# Computed binding effects of nanobody replacements against a DUF882 domain-containing protein

The target was a DUF882 domain-containing protein from Pseudomonadota, and the binder was a nanobody.

Target sequence: MSPYAPPAEKLAPPPDDGSPRTLTFFNVNTQETITSTYRRGGQYVPTELQKLSTFLVDHKSGDVIAIDPELFDILYHLQRKLGASSFEVLSAYRSPQTNAVLARMSRGVARNSLHMQGQAIDIKVPGFTPFQVRQAARELQLGGVGYYPRTGFVHVDTGPVRYW

Starting binder sequence: EVQLQASGGGLVQAGGSLRLSCAASRSISSFFYMGWYRQAPGKQRELVASIFGRSAKDYPDSVKGRFAISRDNAENTVYLQMNSLKPEDTAVYYCNTASLTGESFWGQGTQVTVSS

Backbone model:
């Protein structure tokens, strides 16, 4: 990114037409799969958000948090933009303790990570390269996007629009 | 177990405002869901506002732009600010919370009456 380019502004998400919003995740840490219609008729479905939040457990600590539903909306729009059918989850919620350990072991893990707030997820998308996923996610301008080509995943979050 | 106490209802003229409160018997900081519902006589209970986690909020079209839900974790209270009230908003208003384990808790209702 050129240092002289203006900062990208967060875009309004595409209008909600009331269509069901369904996501499928494979959690690489638990080896489990979930398919969830978390929004329909223009409203979130509380029992589905609960299932998704427990599915996205910090496998190291066993802790769960209520995942920010806007994270699922970003993933839904990403799925539609790519024409994808599912996500592989490498990391989502991280307890403060888990995140602190990771931050000591890696310069790529922020001590105040949005993963600790249930606002971030690290993904692969079957059938698409990490580069394709990054480009599609960046074009949404709905949050932060991190690119990790060596390990082959993309970070997506509900925070300010920023890329790395 | 969570006890919920809704309050703040009353009689108000059309175009007026009311603020409903839902006090919880213990900390609400870990609750994934808090919601406000209403029920008019002879009608089914309907959702009018919900808040998920920290700040994700949902409203039906009938109240969007007029109603606002918020939570105050220090006070263990969820609020419903109701502006530009219409006679159609007349109902008993209930608050509800749900845990990540699936348990659902309901408060006693508070009557809101909007006169024309």
């Amino acid at each position: 990114m050129s240092p002289y380019a203006p900062p990208a502004e967060k875009l309004a998400p595409p209008p909600d037409d009331g269509s069901p919003r369904t996501l499928t995740f494979f959690n690489v840490n638990t080896q489990e799969t979930i398919t969830s219609t978390y929004r329909r008729g223009g409203q979130y479905v509380p029992t589905e958000l609960q299932k998704l939040s427990t599915f996205l457990v910090d496998h190291k600590s066993g802790d769960v948090i209520a995942i920010d539903p806007e994270l699922f909306d970003i993933l839904y729009h990403l799925q539609r933009k790519l024409g994808a059918s599912s996500f592989e989850v490498l990391s989502a919620y991280r307890s403060p303790q888990t995140n602190a350990v990771l931050a000591r072991m890696s310069r790529g893990v922020a001590r105040n990570s949005l993963h600790m707030q249930g606002q971030a997820i690290d993904i692969k998308v079957p059938g698409f390269t990490p580069f394709q996923v990054r480009q599609a996610a960046r074009e949404l301008q709905l949050g932060g996007v991190g690119y990790y080509p060596r390990t082959g995943f993309v970070h997506v979050d509900t925070g300010p629009v920023r890329y790395w | 177990e969570v006890q919920l106490q809704a309050s703040g209802g009353g009689l108000v003229q059309a175009g007026g405002s009311l603020r409903l409160s839902c006090a919880a018997s213990r900390s609400i900081s870990s609750f994934f869901y808090m919601g406000w519902y209403r029920q008019a006589p002879g009608k089914q209970r309907e959702l009018v506002a919900s808040i998920f986690g920290r700040s994700a909020k949902d409203y039906p079209d009938s109240v969007k732009g007029r109603f606002a839900i918020s939570r105050d974790n220090a006070e263990n209270t969820v609020y419903l600010q109701m502006n530009s009230l219409k006679p159609e908003d007349t109902a008993v208003y209930y608050c509800n919370t749900a845990s990540l384990t699936g348990e659902s808790f309901w408060g006693q209702g508070t009557q809101v009456t909007v006169s024309s």

None of the binders described here was made or tested in a laboratory; the structures and the effects on binding are all computed predictions.

## 1. F52M

The first mutant replaced Phe52, in the binder's CDR2, with Met, and was predicted to bind far more weakly than the starting design. Phe52 had lain against the target's Tyr44, Pro46, Leu49 and Pro69. Met52 could not be placed reliably, so its contacts cannot be read. Met is flexible and lacks an aromatic ring, which may suit this greasy patch less well. Phe52 was retained.

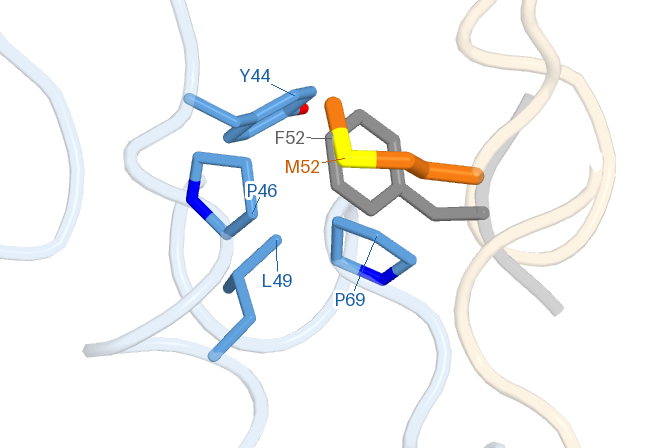
Close-up of F52M, with the old side chain in gray, the new one in orange, and target residues Tyr44, Pro46, Leu49 and Pro69 in blue. Dashes in these pictures mark polar contacts in a single prediction; the discussion ignores those that don't recur across predictions.

## 2. A98L

Ala98, in the binder's CDR3, was replaced with Leu. A large predicted gain in binding followed, and A98L was carried forward as the new running best. Ala98 had made no lasting contact with the target, whereas Leu98 reached Pro46, Thr47 and Gln50 on a target helix. The larger hydrophobic side chain probably filled space that Ala had left empty. The gain came even though the binder's Arg54 lost its hydrogen bonds to the target's Gln117 and Gln119.

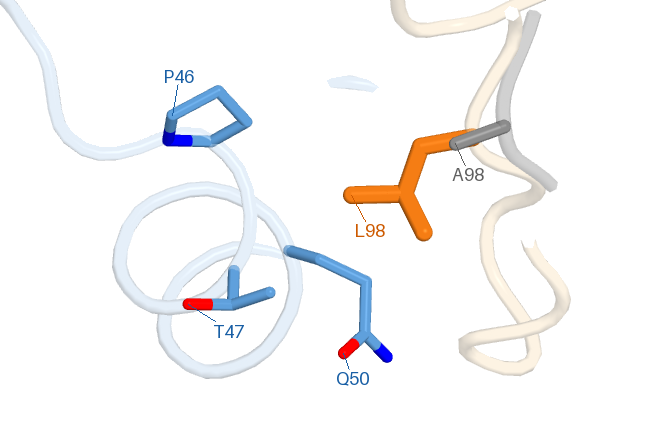
Close-up of A98L, showing target residues Pro46, Thr47 and Gln50.

## 3. G102K

This mutant placed Lys at Gly102, near the end of the binder's CDR3. Its predicted loss was large, so Gly102 stayed. Neither residue did more than graze the target's Gln50. The change showed up nearby: the backbone hydrogen bond to Gln50 passed from the binder's Leu100 to its Ser99. Gly has no side chain, so a long, charged one may have disturbed the loop, although the contacts alone do not account for so large a loss.

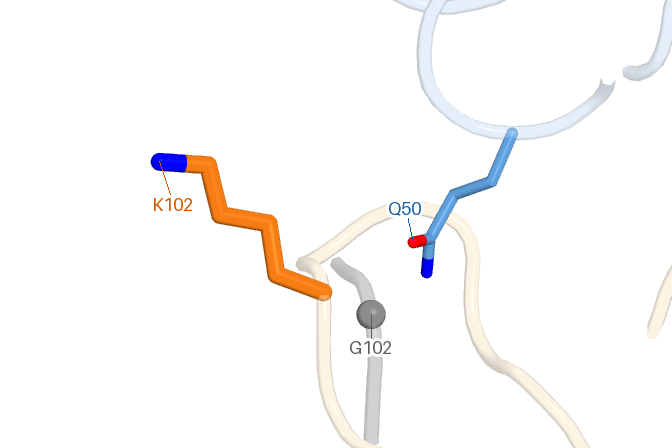
Close-up of G102K, showing target residue Gln50.

## 4. Y59F

Replacing Tyr59, in the binder's CDR2, with Phe left predicted binding about level with the running best, and the replacement was not kept. Tyr59 had only brushed the target's Gln43, and Phe59 made no lasting contact. The two side chains differ by a single hydroxyl group, which apparently mattered little at this edge of the interface. Elsewhere, the binder's Phe32 gained contact with the target's Pro46.

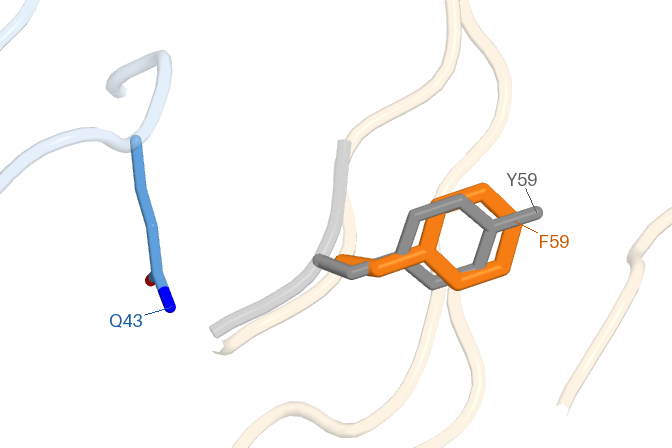
Close-up of Y59F, showing target residue Gln43.

## 5. A56Y

With Tyr in place of Ala56, in CDR2, the binder was predicted to bind more weakly, and Ala56 was restored. Ala56 had rested against the target's Pro69; Tyr56 lay against the target's Asp68 instead. The binder's Asp58 also lost its salt bridge with the target's Arg39. A plausible reading is that the bulky ring crowded this part of CDR2 and cost the interface a favorable charge pairing.

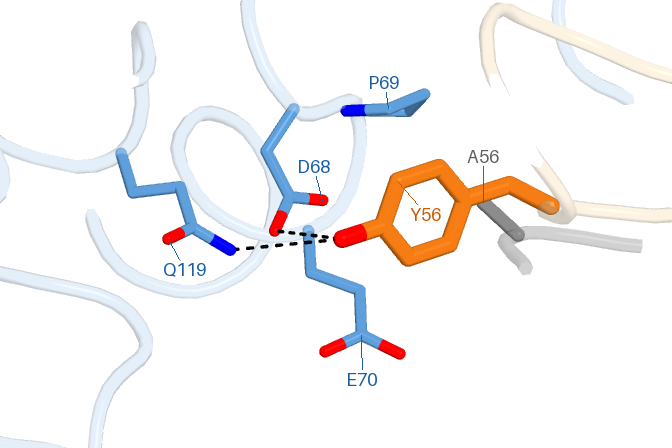
Close-up of A56Y, showing target residues Asp68, Pro69, Glu70 and Gln119.

## 6. Y59N

The next mutant returned to Tyr59, this time with Asn, and was predicted to bind about as well as the running best, which remained unchanged. Asn59 made no lasting contact with the target. Around it, contacts were exchanged: the binder's Asp58 lost its salt bridge with the target's Arg39 and its packing against Tyr44, and Ala56 left Pro69. In return, the binder's Lys57 formed a salt bridge with the target's Asp68 and touched Tyr44 and Pro69. These changes may have offset one another.

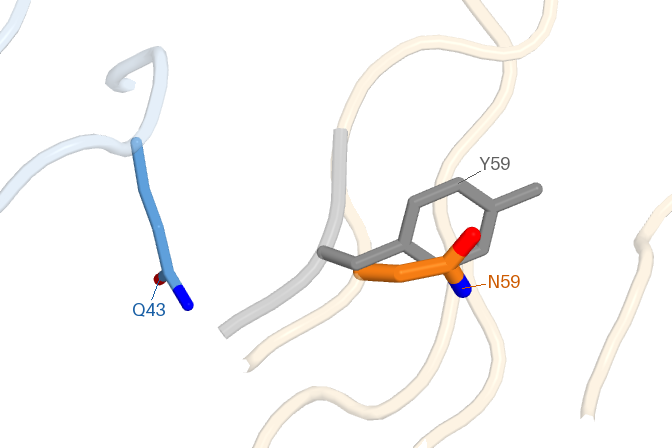
Close-up of Y59N, showing target residue Gln43.

## 7. S99T

Thr replaced Ser99 in the binder's CDR3, with no clear predicted change in binding; Ser99 was kept. Both side chains sat at the margin of the target's Gln50, and no other contact changed. Thr adds only a methyl group to Ser and keeps the hydroxyl, so a neutral result is unsurprising.

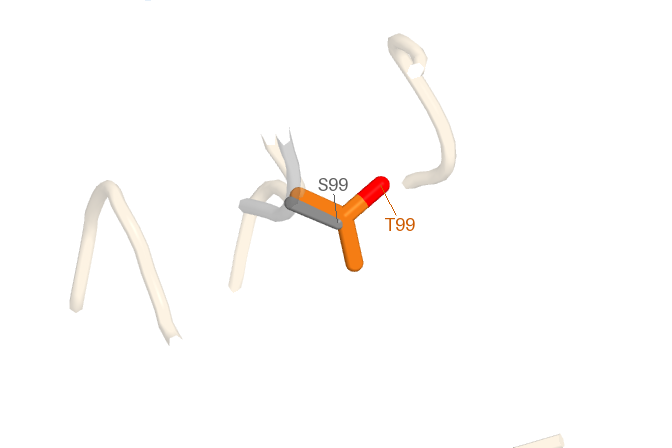
Close-up of S99T, in which no target residue is close enough to be drawn.

## 8. L100T

At Leu100, in the binder's CDR3, Thr was predicted to weaken binding, and the running best stood. Leu100 had packed against the target's Val64, Ile65 and Ala66 while its backbone hydrogen-bonded to Gln50. Thr100 kept that backbone bond and added another to the target's Thr54, but its side chain held on to Val64 alone. The smaller side chain probably covered less of the target loop.

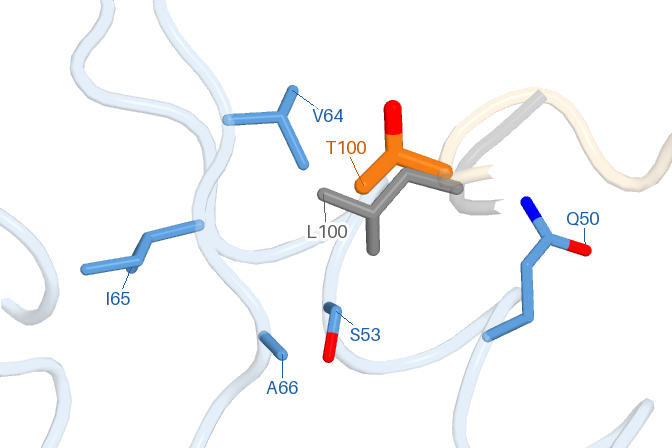
Close-up of L100T, showing target residues Gln50, Ser53, Val64, Ile65 and Ala66.

## 9. D58V

Val in place of Asp58, in the binder's CDR2, brought a predicted loss, so Asp58 was retained. Asp58 had formed a salt bridge with the target's Arg39, a side-chain hydrogen bond to the backbone of Tyr44, and packing contacts with Gln43 and Tyr44. Val58 kept only the packing against Tyr44. An uncharged side chain cannot pair with Arg39, which likely explains part of the loss. The binder's Ala56 and Leu100 also gave up contacts.

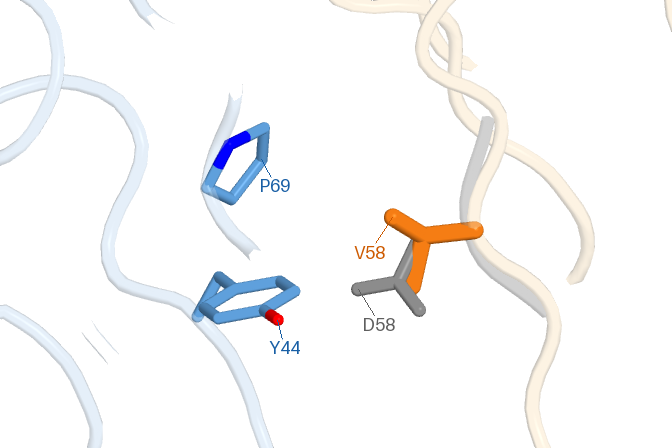
Close-up of D58V, with the old binder laid onto the new pose and target residues Tyr44 and Pro69 shown.

## 10. F52W + T101S

This double mutant put Trp at Phe52 in CDR2 and Ser at Thr101 in CDR3, and it was predicted to bind more weakly than the running best; neither replacement was kept. Trp52 lost the target's Tyr44 but gained Gln50, Ala66 and a side-chain hydrogen bond to the backbone of Ile67. Residue 101 merely skimmed Gln50 before and after. The added contacts do not explain the loss, and the pairing leaves open which replacement caused it.

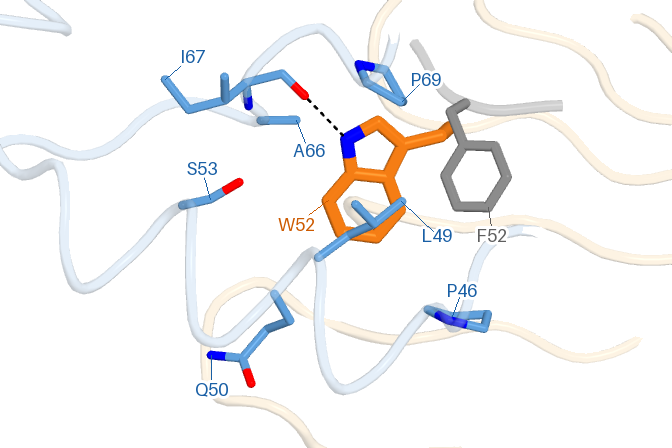
Close-up of F52W, showing target residues Pro46, Leu49, Gln50, Ser53, Ala66, Ile67 and Pro69.

## 11. F52Y

Here Tyr alone replaced Phe52, and the mutant was predicted to bind more weakly. Phe52 stayed in place. Tyr52 preserved the packing against the target's Tyr44, Pro46, Leu49 and Pro69, and its side chain added a hydrogen bond to the backbone of Tyr44. On contacts alone this looked like an improvement, so they do not explain the result. One possibility is that the hydroxyl's polarity was costly in a largely hydrophobic pocket.

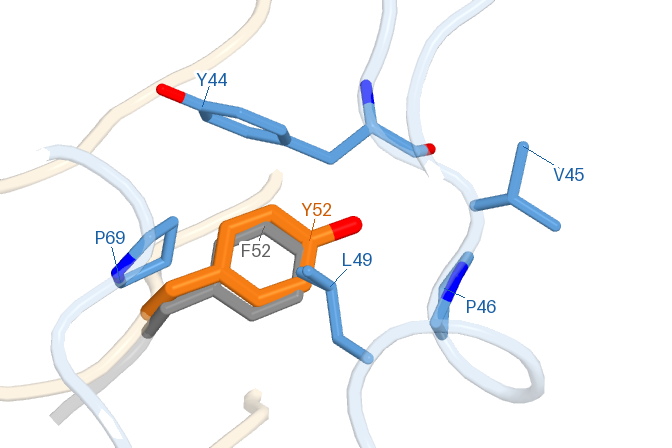
Close-up of F52Y, showing target residues Tyr44, Val45, Pro46, Leu49 and Pro69.

## 12. F32W

Trp replaced Phe32 in the binder's CDR1 and was predicted to bind more tightly, so F32W joined A98L in the running best. Phe32 had touched the target's Leu49, Gln50 and Ala66; Trp32 kept all three and added Pro46. Its larger aromatic surface probably covered more of the groove between the target's helix and loop. The binder's Ala56 lost its contact with Pro69, evidently at no great cost.

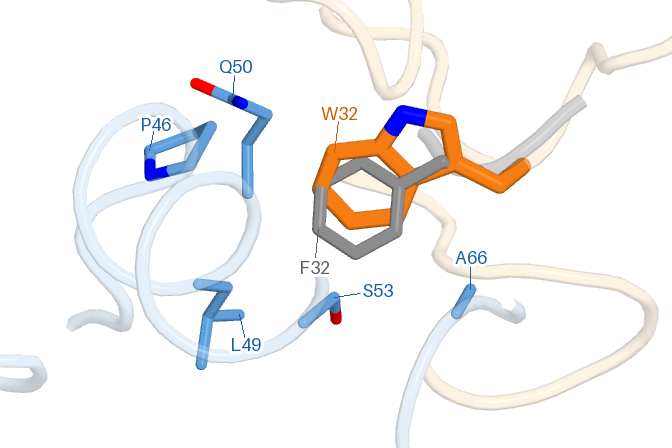
Close-up of F32W, showing target residues Pro46, Leu49, Gln50, Ser53 and Ala66.

## 13. L98Y

Leu98, introduced earlier into CDR3, was replaced with Tyr. The predicted loss was large, and Leu98 remained. Its packing against the target's Pro46, Thr47 and Gln50 shrank to a marginal contact between Tyr98 and Thr47. The bulkier, more polar Tyr probably fitted poorly where the compact Leu had settled. The binder's Pro60 also lost contact with the target's Gln43.

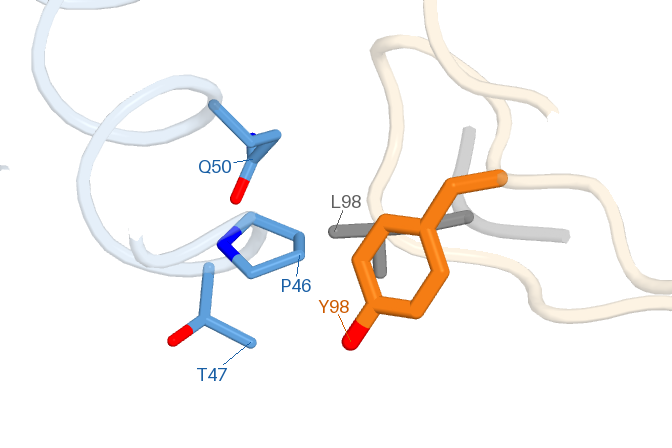
Close-up of L98Y, showing target residues Pro46, Thr47 and Gln50.

## 14. W32N + L100I

Combining Asn at Trp32 in CDR1 with Ile at Leu100 in CDR3 gave a mutant predicted to bind far more weakly, and both replacements were dropped. Asn32 kept only the target's Ala66, losing Pro46, Leu49 and Gln50. Ile100 retained the backbone hydrogen bond to Gln50 but exchanged Ile65 and Ala66 for Val64. Losing the broad aromatic surface at position 32 is a likely contributor, though the two effects cannot be separated.

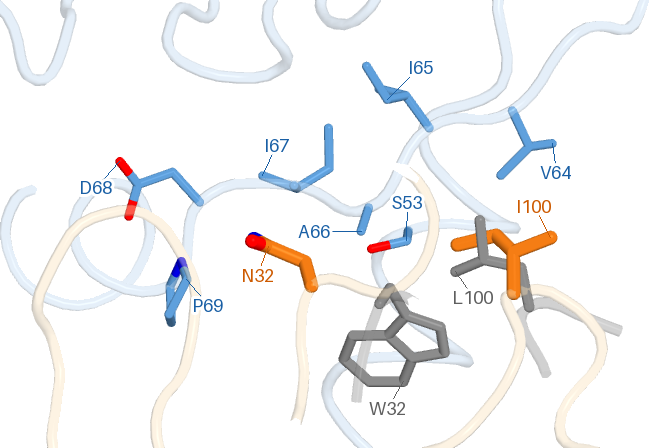
Close-up of W32N + L100I, showing target residues Ser53, Val64, Ile65, Ala66, Ile67, Asp68 and Pro69.

## 15. F52L + L100F

Leu at Phe52 and Phe at Leu100 were introduced together, with a large predicted loss; the running best was unchanged. Neither new side chain could be positioned with confidence, so the fate of the old contacts is unclear. Leu52 lacked the aromatic ring of Phe52, and Phe100 was bulkier than Leu100. Either change could have contributed.

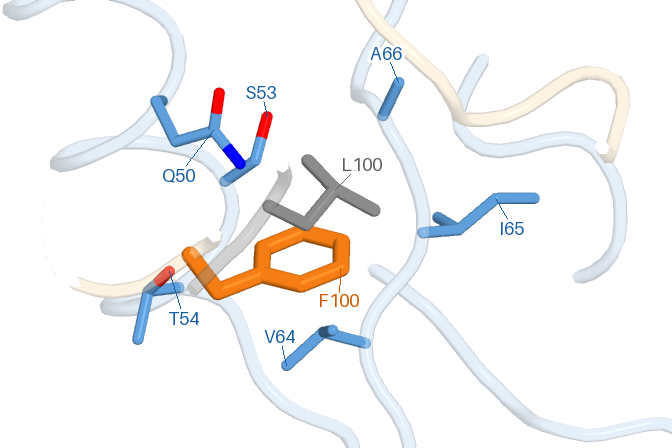
Close-up of L100F, showing target residues Gln50, Ser53, Thr54, Val64, Ile65 and Ala66.

## 16. F52Y + G102L

Tyr at Phe52 was tried again, now with Leu at Gly102, and the pair was predicted to bind far more weakly than the running best. Neither was adopted. Tyr52 kept the same packing partners as Phe52, and Leu102 gained contact with the target's Gln50, but the binder's Trp32 lost Leu49. A side chain at position 102 may have strained the loop; the pair does not prove it.

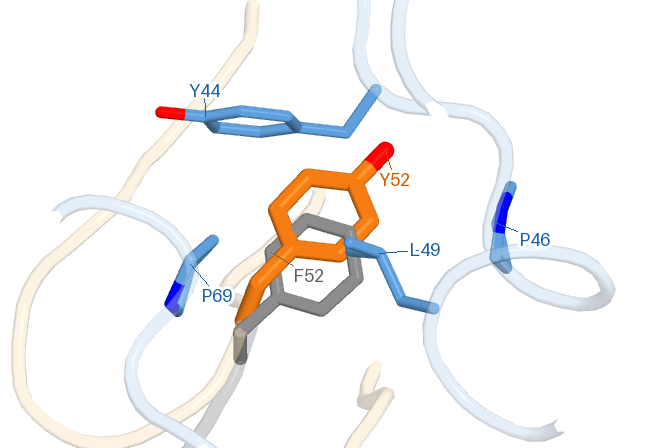
Close-up of F52Y, showing target residues Tyr44, Pro46, Leu49 and Pro69.

## 17. D58E + L100K

Glu at Asp58 in CDR2 and Lys at Leu100 in CDR3 together produced a predicted gain, and both were carried forward. Glu58 preserved the salt bridge with the target's Arg39 and the other contacts of Asp58, as its matching charge would allow. Lys100 gave up the packing and backbone hydrogen bond of Leu100, only skirting Gln50. The binder also shifted on the target, and Trp32 gained Ser53, Val64 and Ile65 while losing Leu49. Which replacement helped remains unresolved.

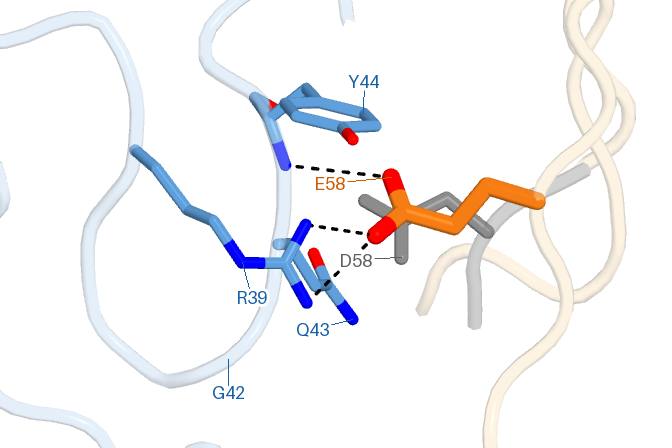
Close-up of D58E, showing target residues Arg39, Gly42, Gln43 and Tyr44.

## Final design

The last running best was the best design overall. It carried F32W, D58E, A98L and L100K, and was predicted to bind far more tightly than the starting design.

Final binder sequence: EVQLQASGGGLVQAGGSLRLSCAASRSISSFWYMGWYRQAPGKQRELVASIFGRSAKEYPDSVKGRFAISRDNAENTVYLQMNSLKPEDTAVYYCNTLSKTGESFWGQGTQVTVSS

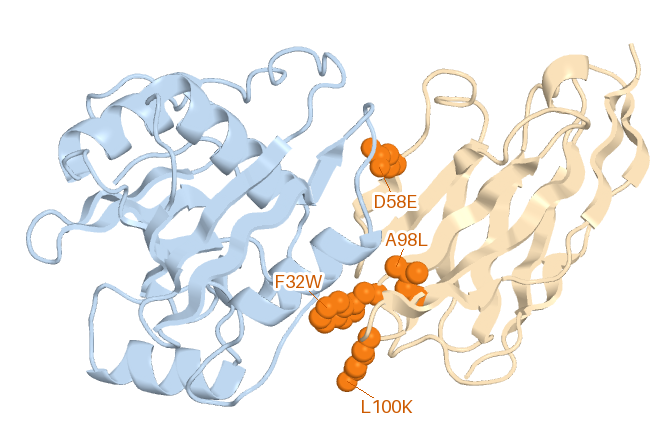
The whole final complex, with the target in pale blue, the binder in pale orange, and the side chains that differ from the start as orange spheres.

## What this target wants from a binder

The predictions favored a hydrophobic core flanked by a charge pair. At binder position 98, Leu suited the target's Pro46, Thr47 and Gln50; Ala was too small and Tyr fitted poorly. Position 32 favored a broad aromatic side chain, with Trp ahead of Phe. Asn there fared badly, but only alongside another replacement.

Position 52 favored Phe. Met and Tyr each weakened predicted binding on their own, and Trp and Leu did so in combinations. Preserved or added contacts did not guarantee a gain there.

Position 58 called for an acid facing the target's Arg39: Val was worse, while Glu was accepted within a favorable pair. Position 100 is less settled. Thr was worse than Leu, yet Lys appeared in the final design, where its own contribution is unknown.

Small residues were favored at positions 56 and 102. Tyr at 56 and Lys at 102 were unfavorable, and Leu at 102 was part of a poor pair. Positions 59 and 99 tolerated the replacements tried, so they offered little leverage.